# Design review: a minibinder against a CBM20 domain-containing protein

The starting design was a 63-residue, three-helix minibinder lying against the strands and loops of its target, a CBM20 domain-containing protein from Gammaproteobacteria.

Starting design: QEISPEMQEAMERKVEKFNEILESEISEEEKKRKFEEALEKYKKGSKFYKLLEHIYKDIFFNN

Target: MPASGRRAGSVVTVIVAKYDVGFGNSLYIRGEGAGLSWDTSVLMKNVENDVWVWTTNEMTEGMVSFKFLINDSTEHWSSGDNLSASAGETTTVSPSF

A model of the two together, with the target as the first chain:
Amino acid sequence: MPASGRRAGSVVTVIVAKYDVGFGNSLYIRGEGAGLSWDTSVLMKNVENDVWVWTTNEMTEGMVSFKFLINDSTEHWSSGDNLSASAGETTTVSPSF
Amino acid sequence: QEISPEMQEAMERKVEKFNEILESEISEEEKKRKFEEALEKYKKGSKFYKLLEHIYKDIFFNN
Repeated sequence: MPASGRRAGSVVTVIVAKYDVGFGNSLYIRGEGAGLSWDTSVLMKNVENDVWVWTTNEMTEGMVSFKFLINDSTEHWSSGDNLSASAGETTTVSPSF
Repeated sequence: QEISPEMQEAMERKVEKFNEILESEISEEEKKRKFEEALEKYKKGSKFYKLLEHIYKDIFFNN
């Protein structure tokens, strides 16, 4: 297996969510594209009290579609329509629940 | 509390720098070293260090 898993022409893509979930809680992301799934959540990395990131180096082009959940609970989806992020960009959002 | 334009731009520039290194014509070993040099400029535990370290580990340690 390649040590990095990176393909030629791949770029780092970042989704930043600004939201204070409160002590003891975590933000998760689900979606389509870059290995995301609507059925299985990915725990986001907490980089500041109210700042959460998801990153991927698997994209070369295209977009991902996504939403967030608090504590991987299907009763606590972020509100609104699905969001999108383009390969190689850092997409920053402030979700509502 | 909305994310500030300054914080958004700062995060974008940091990620863009990493992508510039990835696209350069240097060896993978040199890319790794340049990422490590860039990381050393940030205070450990800061939000930018945590973001960039997360990306660095994803690229070179594939977890």

Helix 1 laid Met11, Val15 and Asn19 along target Val11, Val12, Val14 and Val16, while helix 3 set Leu51, His54 and Ile55 against target Val53 and Thr55. The binder's N-terminal loop reached target Lys18 and Thr92.

All structures and effects described here are model predictions, untested by experiment. Each round mutated the reference, meaning the best binder design up to that point.

## Round 1

His54→Glu/Ile59→Gln was predicted to weaken binding. Glu54 formed a salt bridge with target Lys45 but gave up histidine's packing and hydrogen bond with target Thr55, and Gln59 only grazed target Asn57. The new charge pair apparently did not repay those losses.

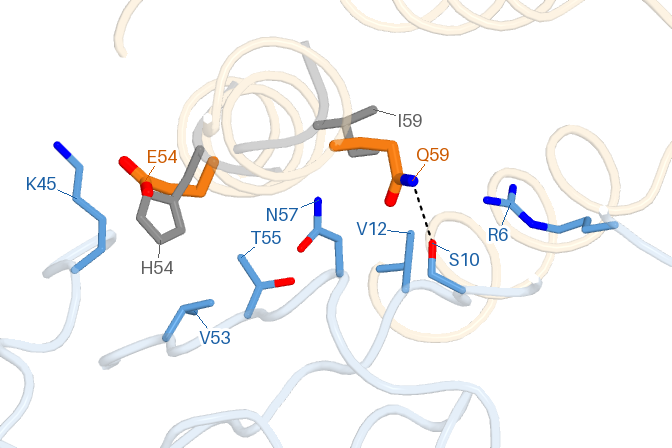
His54→Glu/Ile59→Gln, with old side chains gray, new ones orange and target residues, including Lys45, Thr55 and Asn57, blue. Only one of the repeated predictions is pictured each time, with dashes for its possible hydrogen bonds; the description keeps to bonds found in a majority of the models.

## Round 2

Lys47→Asp/Asn62→Leu was predicted to weaken binding greatly, and the binder could not be placed reliably. Lys47 had rested on target Val47 and Glu48, so aspartate may have repelled that glutamate, although the mutation at peripheral position 62 may also have contributed.

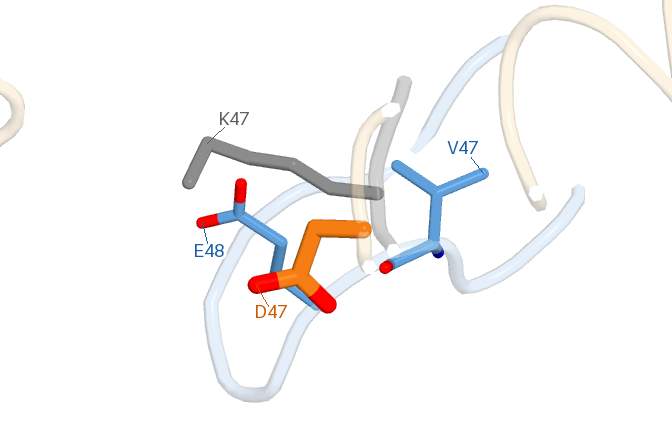
Lys47→Asp beside target Val47 and Glu48.

## Round 3

With Lys31→Tyr/Phe60→Val, predicted binding weakened sharply and no dependable complex emerged. Lys31 had merely sat near the like-charged target Arg6, and Phe60 had made no lasting target contact, so the interface offered no explanation.

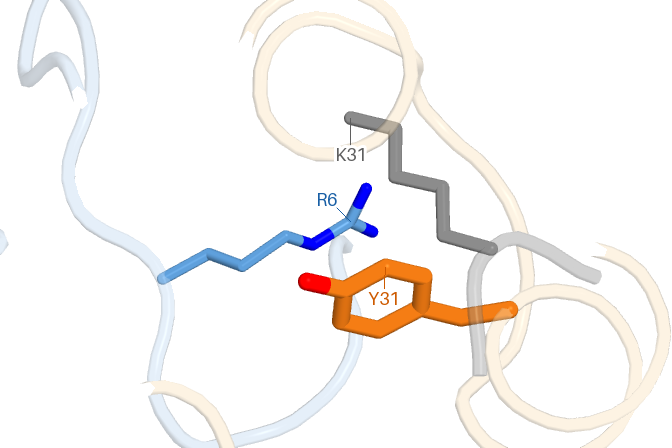
Lys31→Tyr near target Arg6.

## Round 4

Glu28→Asp/Leu51→Ile weakened binding in the model. Asp28 preserved the salt bridge to target Arg6, and Ile51 touched target Val47 as well as Val53. However, binder Gln8 and Met11 lost their packing on target Thr92 and Val16, suggesting that isoleucine's branching near the backbone shifted how the helices sat.

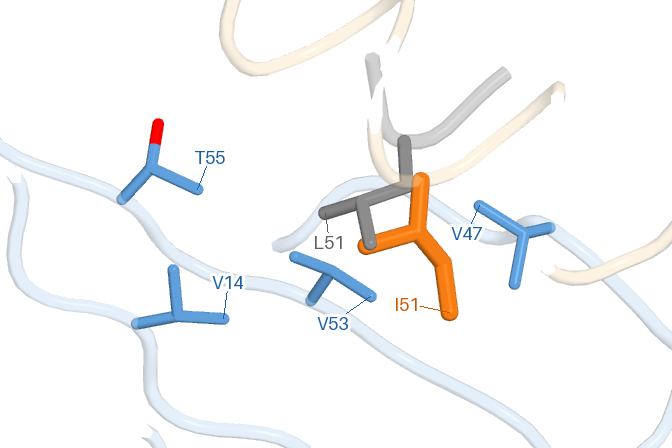
Leu51→Ile among target Val14, Val47, Val53 and Thr55.

## Round 5

A large weakening was predicted for Glu2→Arg/Glu12→Ile, whose placement became uncertain. Glu2 had hydrogen-bonded through its backbone to target Lys18, and Glu12 had leaned on target Thr90. Arginine near that lysine could be repulsive, but the mutations were not separated.

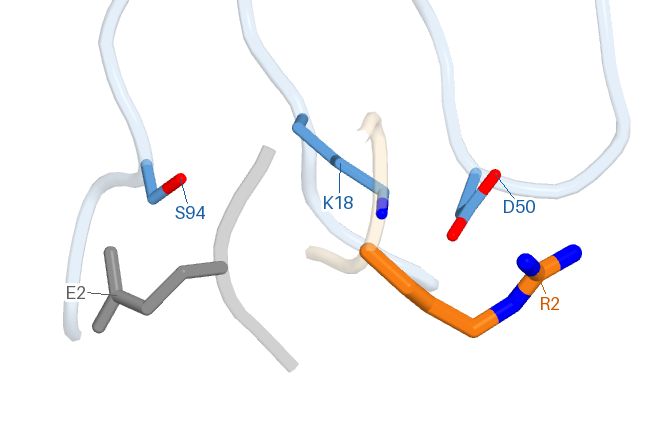
Glu2→Arg, overlaid on the earlier pose, with target Lys18, Asp50 and Ser94.

## Round 6

Gln8→Arg/Asp58→Met was predicted to strengthen binding greatly, and this design became the reference. Asp58 had offered a backbone hydrogen bond to target Asn57, whereas Met58 spread over target Val12, Thr55, Thr56 and Asn57. Arg8 rested on target Thr92 as glutamine had.

Covering this patch with a flexible, nonpolar side chain seemed the likelier source of the gain, though neither mutation was tried alone. The gain came despite lost hydrogen bonds to target Lys18 and Thr55 and a lost salt bridge to target Arg6.

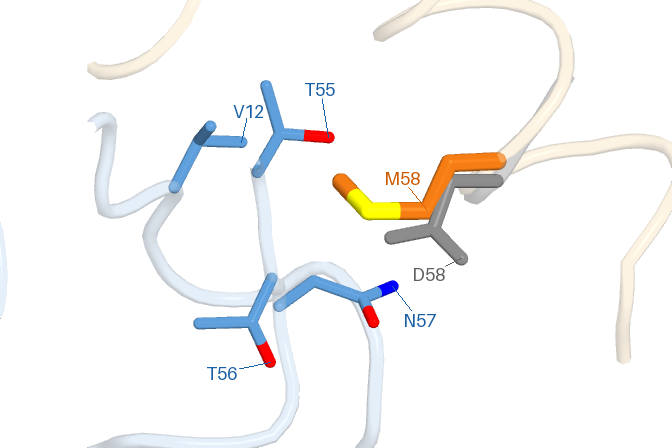
Asp58→Met with target Val12, Thr55, Thr56 and Asn57.

## Round 7

Ile3→Leu/Ile55→Leu was predicted to weaken binding substantially. Leu3 still met target Lys18 and Thr92, Leu55 still met target Val12 and Thr55, and binder His54 regained its hydrogen bond. The contacts did not explain the drop; side-chain shape may have mattered.

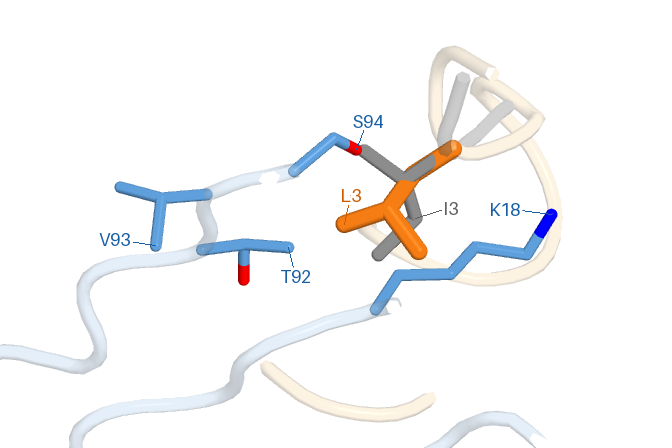
Ile3→Leu beside target Lys18, Thr92 and Ser94.

## Round 8

Predicted binding weakened with Leu22→Asn/Leu51→Met. Leu22 had covered target Ser10 and Val11, but polar Asn22 only brushed that loop, and binder Asn19 also lost target Val11. Met51 stayed on target Val53, making reduced loop coverage a plausible cause.

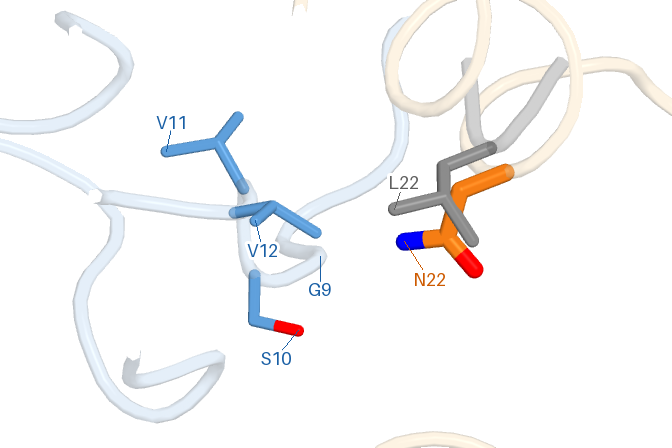
Leu22→Asn along the target loop from Gly9 to Val12.

## Round 9

Ile3→Val/Asn19→Gly severely weakened computed binding and left no trustworthy pose. Asn19 had lain against target Val11 and Val12 and hydrogen-bonded to the latter's backbone. Glycine removed that side chain and may have loosened the helix, while Val3 offered less surface to target Lys18 and Thr92.

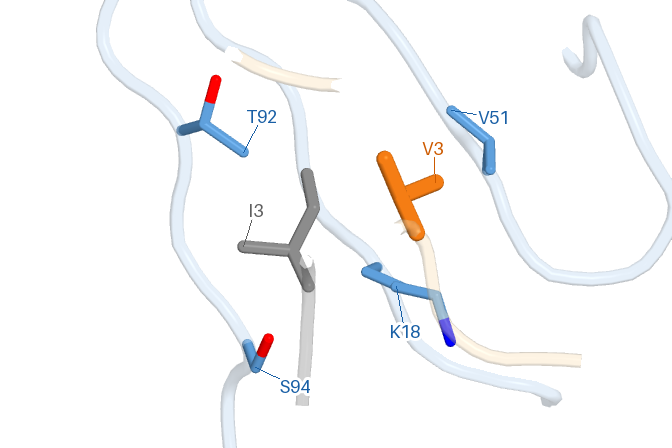
Ile3→Val, overlaid on the earlier pose, with target Lys18, Val51 and Thr92.

## Round 10

Glu12→Gln/Lys47→Arg was predicted to leave binding about unchanged, and the reference stayed. Gln12 drew back from target Thr90. Arg47 remained on target Val47 and Glu48 without the salt bridge that lysine made in the reference, suggesting that this bridge was dispensable.

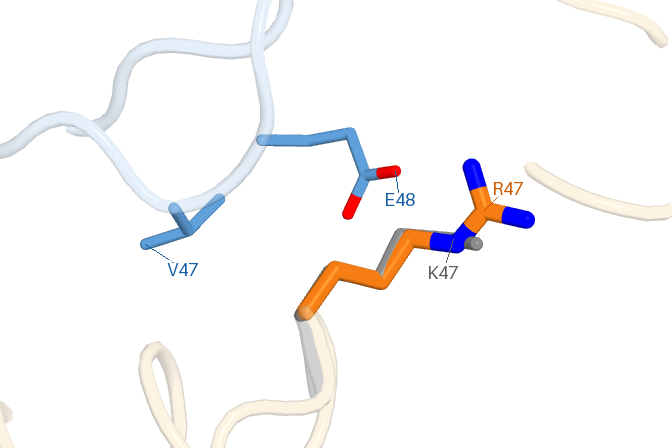
Lys47→Arg next to target Val47 and Glu48.

## Round 11

The model predicted that Glu28→Gln/Ile59→Met would weaken binding. Met59 settled against target Val12 and Asn57, which isoleucine had only skimmed, and position 28 had no stable target contact before or after. These contacts left the loss unexplained.

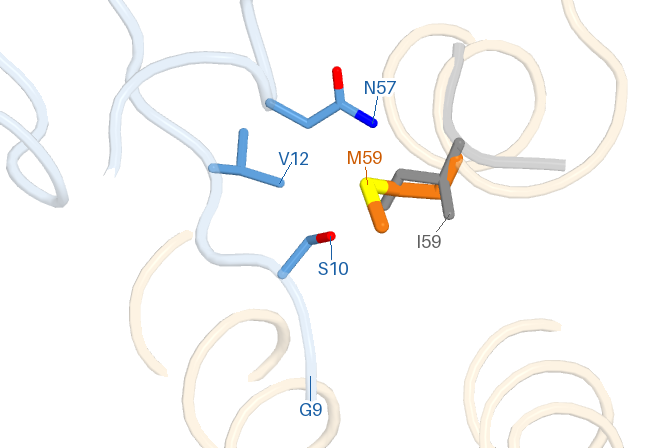
Ile59→Met near target Ser10, Val12 and Asn57.

## Round 12

Val15→Met/Lys50→Ala was predicted to weaken binding. Met15 reached beyond target Val14 to Val12 and Thr90, and Ala50 still touched target Val47. The larger residue may have crowded helix 1, or alanine may have covered that valine less well than lysine's long chain.

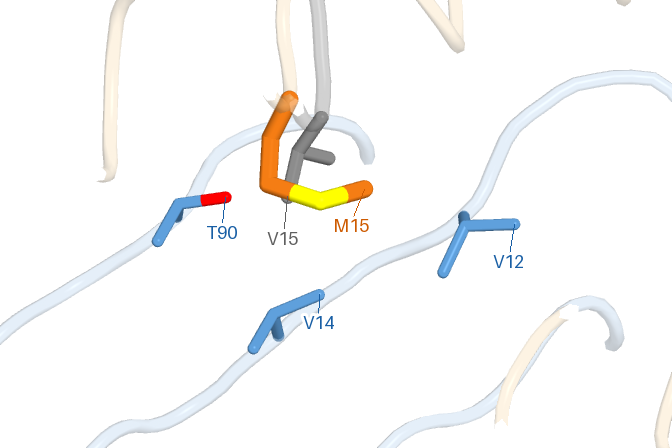
Val15→Met among target Val12, Val14 and Thr90.

## Round 13

For Ile55→Val/Met58→Asp, the prediction was much weaker binding. Val55 kept isoleucine's partners, but Asp58 exchanged methionine's broad packing for the backbone hydrogen bond to target Asn57, and binder Leu22 left target Ser10 and Val11. This supported a role for Met58, although shortening residue 55 could also have hurt.

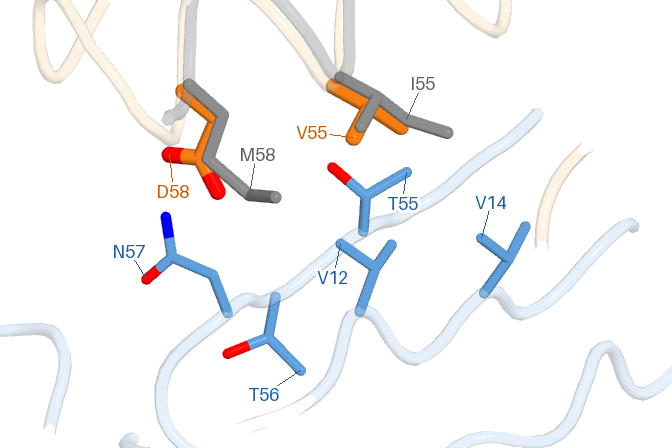
Ile55→Val/Met58→Asp with target Val12, Thr55, Thr56 and Asn57.

## Round 14

Lys47→Val/Asn63→Gln was predicted to strengthen binding, and both mutations joined the reference. Binder Val47 kept the packing on target Val47 and Glu48 while giving up the salt bridge. Position 63 made no persistent target contact in either form. A compact nonpolar residue probably suited this spot, though its effect was not isolated.

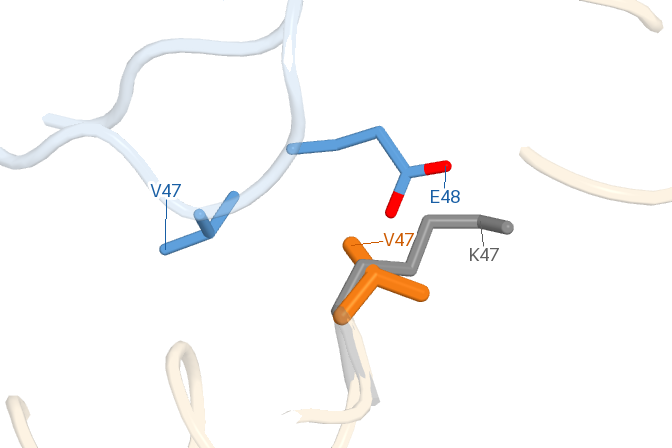
Binder Lys47→Val facing target Val47 and Glu48.

## Round 15

Glu2→Gln/Ile55→Leu weakened modelled binding. Position 2 remained at the fringe of target Lys18 and Ser94, and Leu55 retained target Val12 and Thr55. Together with round 7, this hinted at a preference for isoleucine's shape at position 55.

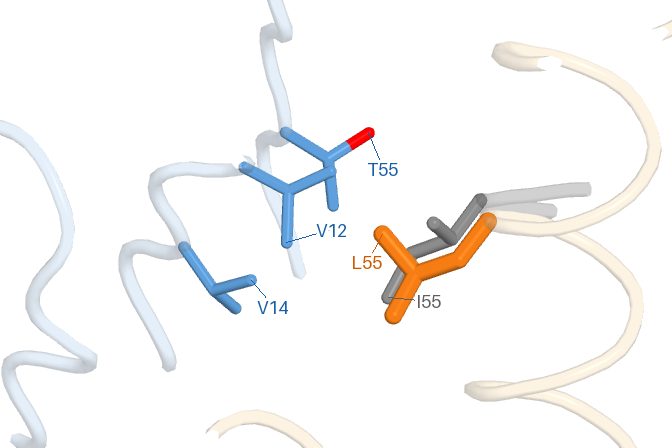
Ile55→Leu beside target Val12, Val14 and Thr55.

## Round 16

Binding was predicted to weaken with Glu23→Asn/Leu51→Ile. Asn23 gained hydrogen bonds to the backbone of target Gly9 and Ser10, and binder Lys50 paired with target Glu48. Yet, as in round 4, Ile51 picked up target Val47 while binder Met11 lost target Val16, suggesting a packing shift that the polar gains could not offset.

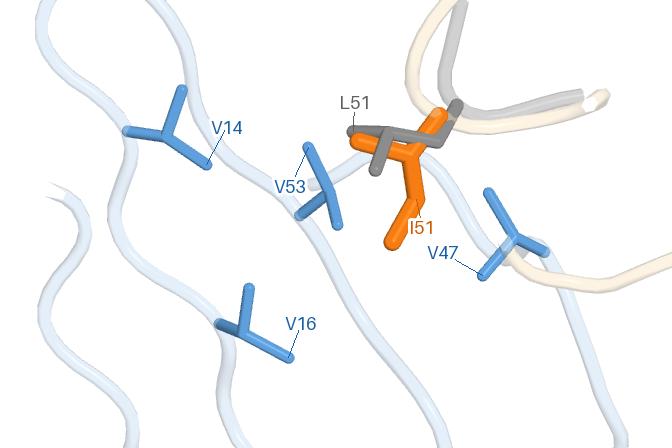
Leu51→Ile among target Val14, Val16, Val47 and Val53.

## Round 17

Ile3→Trp/Leu51→Tyr was predicted to weaken binding drastically, with no reliable placement of the binder. Ile3 had fitted against target Lys18 and Thr92, and Leu51 against target Val53. One or both sites probably lacked room for an aromatic ring.

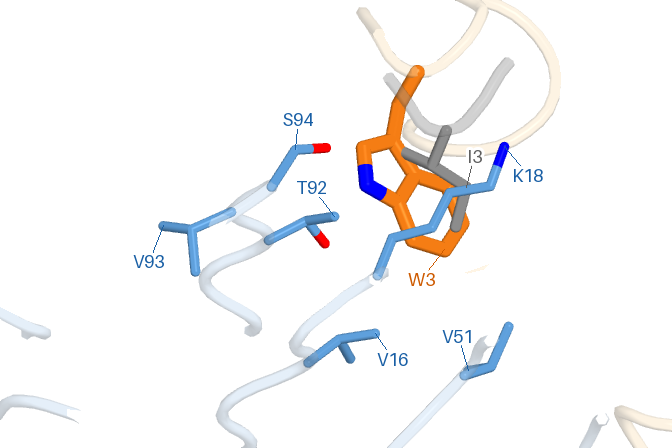
Ile3→Trp near target Val16, Lys18, Val51 and Thr92.

## Round 18

Val47→Lys/Ile55→Met greatly weakened predicted binding. Lys47 restored the salt bridge to target Glu48, while Met55 held target Val12 but lost target Thr55. Undoing part of round 14 and uncovering the threonine may both have contributed.

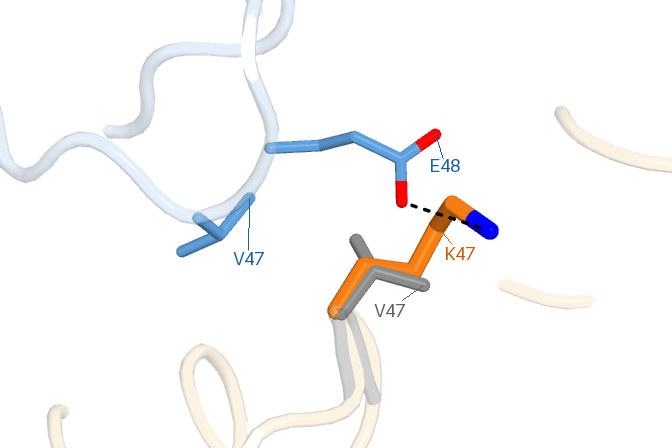
Binder Val47→Lys facing target Val47 and Glu48.

## Round 19

Met11→Phe/Val15→Leu was predicted to weaken binding by a wide margin. Phe11 stayed on target Val16, and Leu15 extended from target Val14 to Val12, Glu89 and Thr90. As in round 12, a larger residue 15 touched more of the target in a poorer design, consistent with crowding.

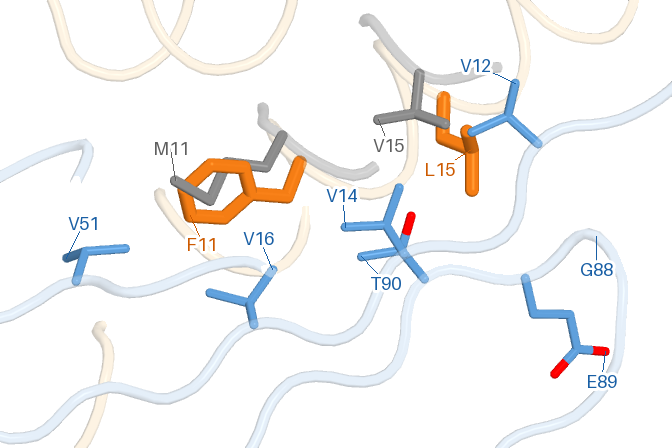
Met11→Phe/Val15→Leu with target Val12, Val14, Val16, Glu89 and Thr90.

## The final design

The best design came from round 14 and carried Gln8→Arg/Lys47→Val/Asp58→Met/Asn63→Gln. It was predicted to bind far more strongly than the start, with a confidently modelled interface.

Final design: QEISPEMREAMERKVEKFNEILESEISEEEKKRKFEEALEKYKKGSVFYKLLEHIYKMIFFNQ

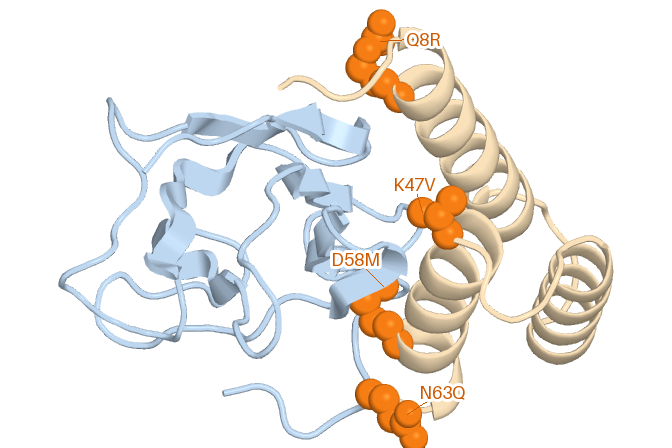
The final complex, with the target pale blue, the binder pale orange and side chains that differ from the start as orange spheres.

## What this target wants

The predictions favor closely fitted, mostly nonpolar side chains over the target's valines and threonines. Because mutations came in pairs, preferences at single positions remain inferences.

On helix 3, they favor a compact valine at 47, leucine at 51 on target Val53, histidine at 54 on target Lys45 and Thr55, and isoleucine at 55 on target Val12 and Thr55. Position 58 appears to need a long, nonpolar side chain such as methionine, reaching target Val12 and Thr55 through Asn57. Elsewhere, they favor binder Ile3 on target Lys18 and Thr92, Arg8 on target Thr92, Met11 on target Val16, a small Val15 on target Val14, and Asn19 hydrogen-bonded to the backbone of target Val12.

They argue against aromatics at binder positions 3, 11 and 51, extra bulk at 15, acids at 47, 54 and 58, and even swaps between leucine and isoleucine at 3, 51 and 55. Added salt bridges and hydrogen bonds appear to be poor substitutes for well-fitted packing.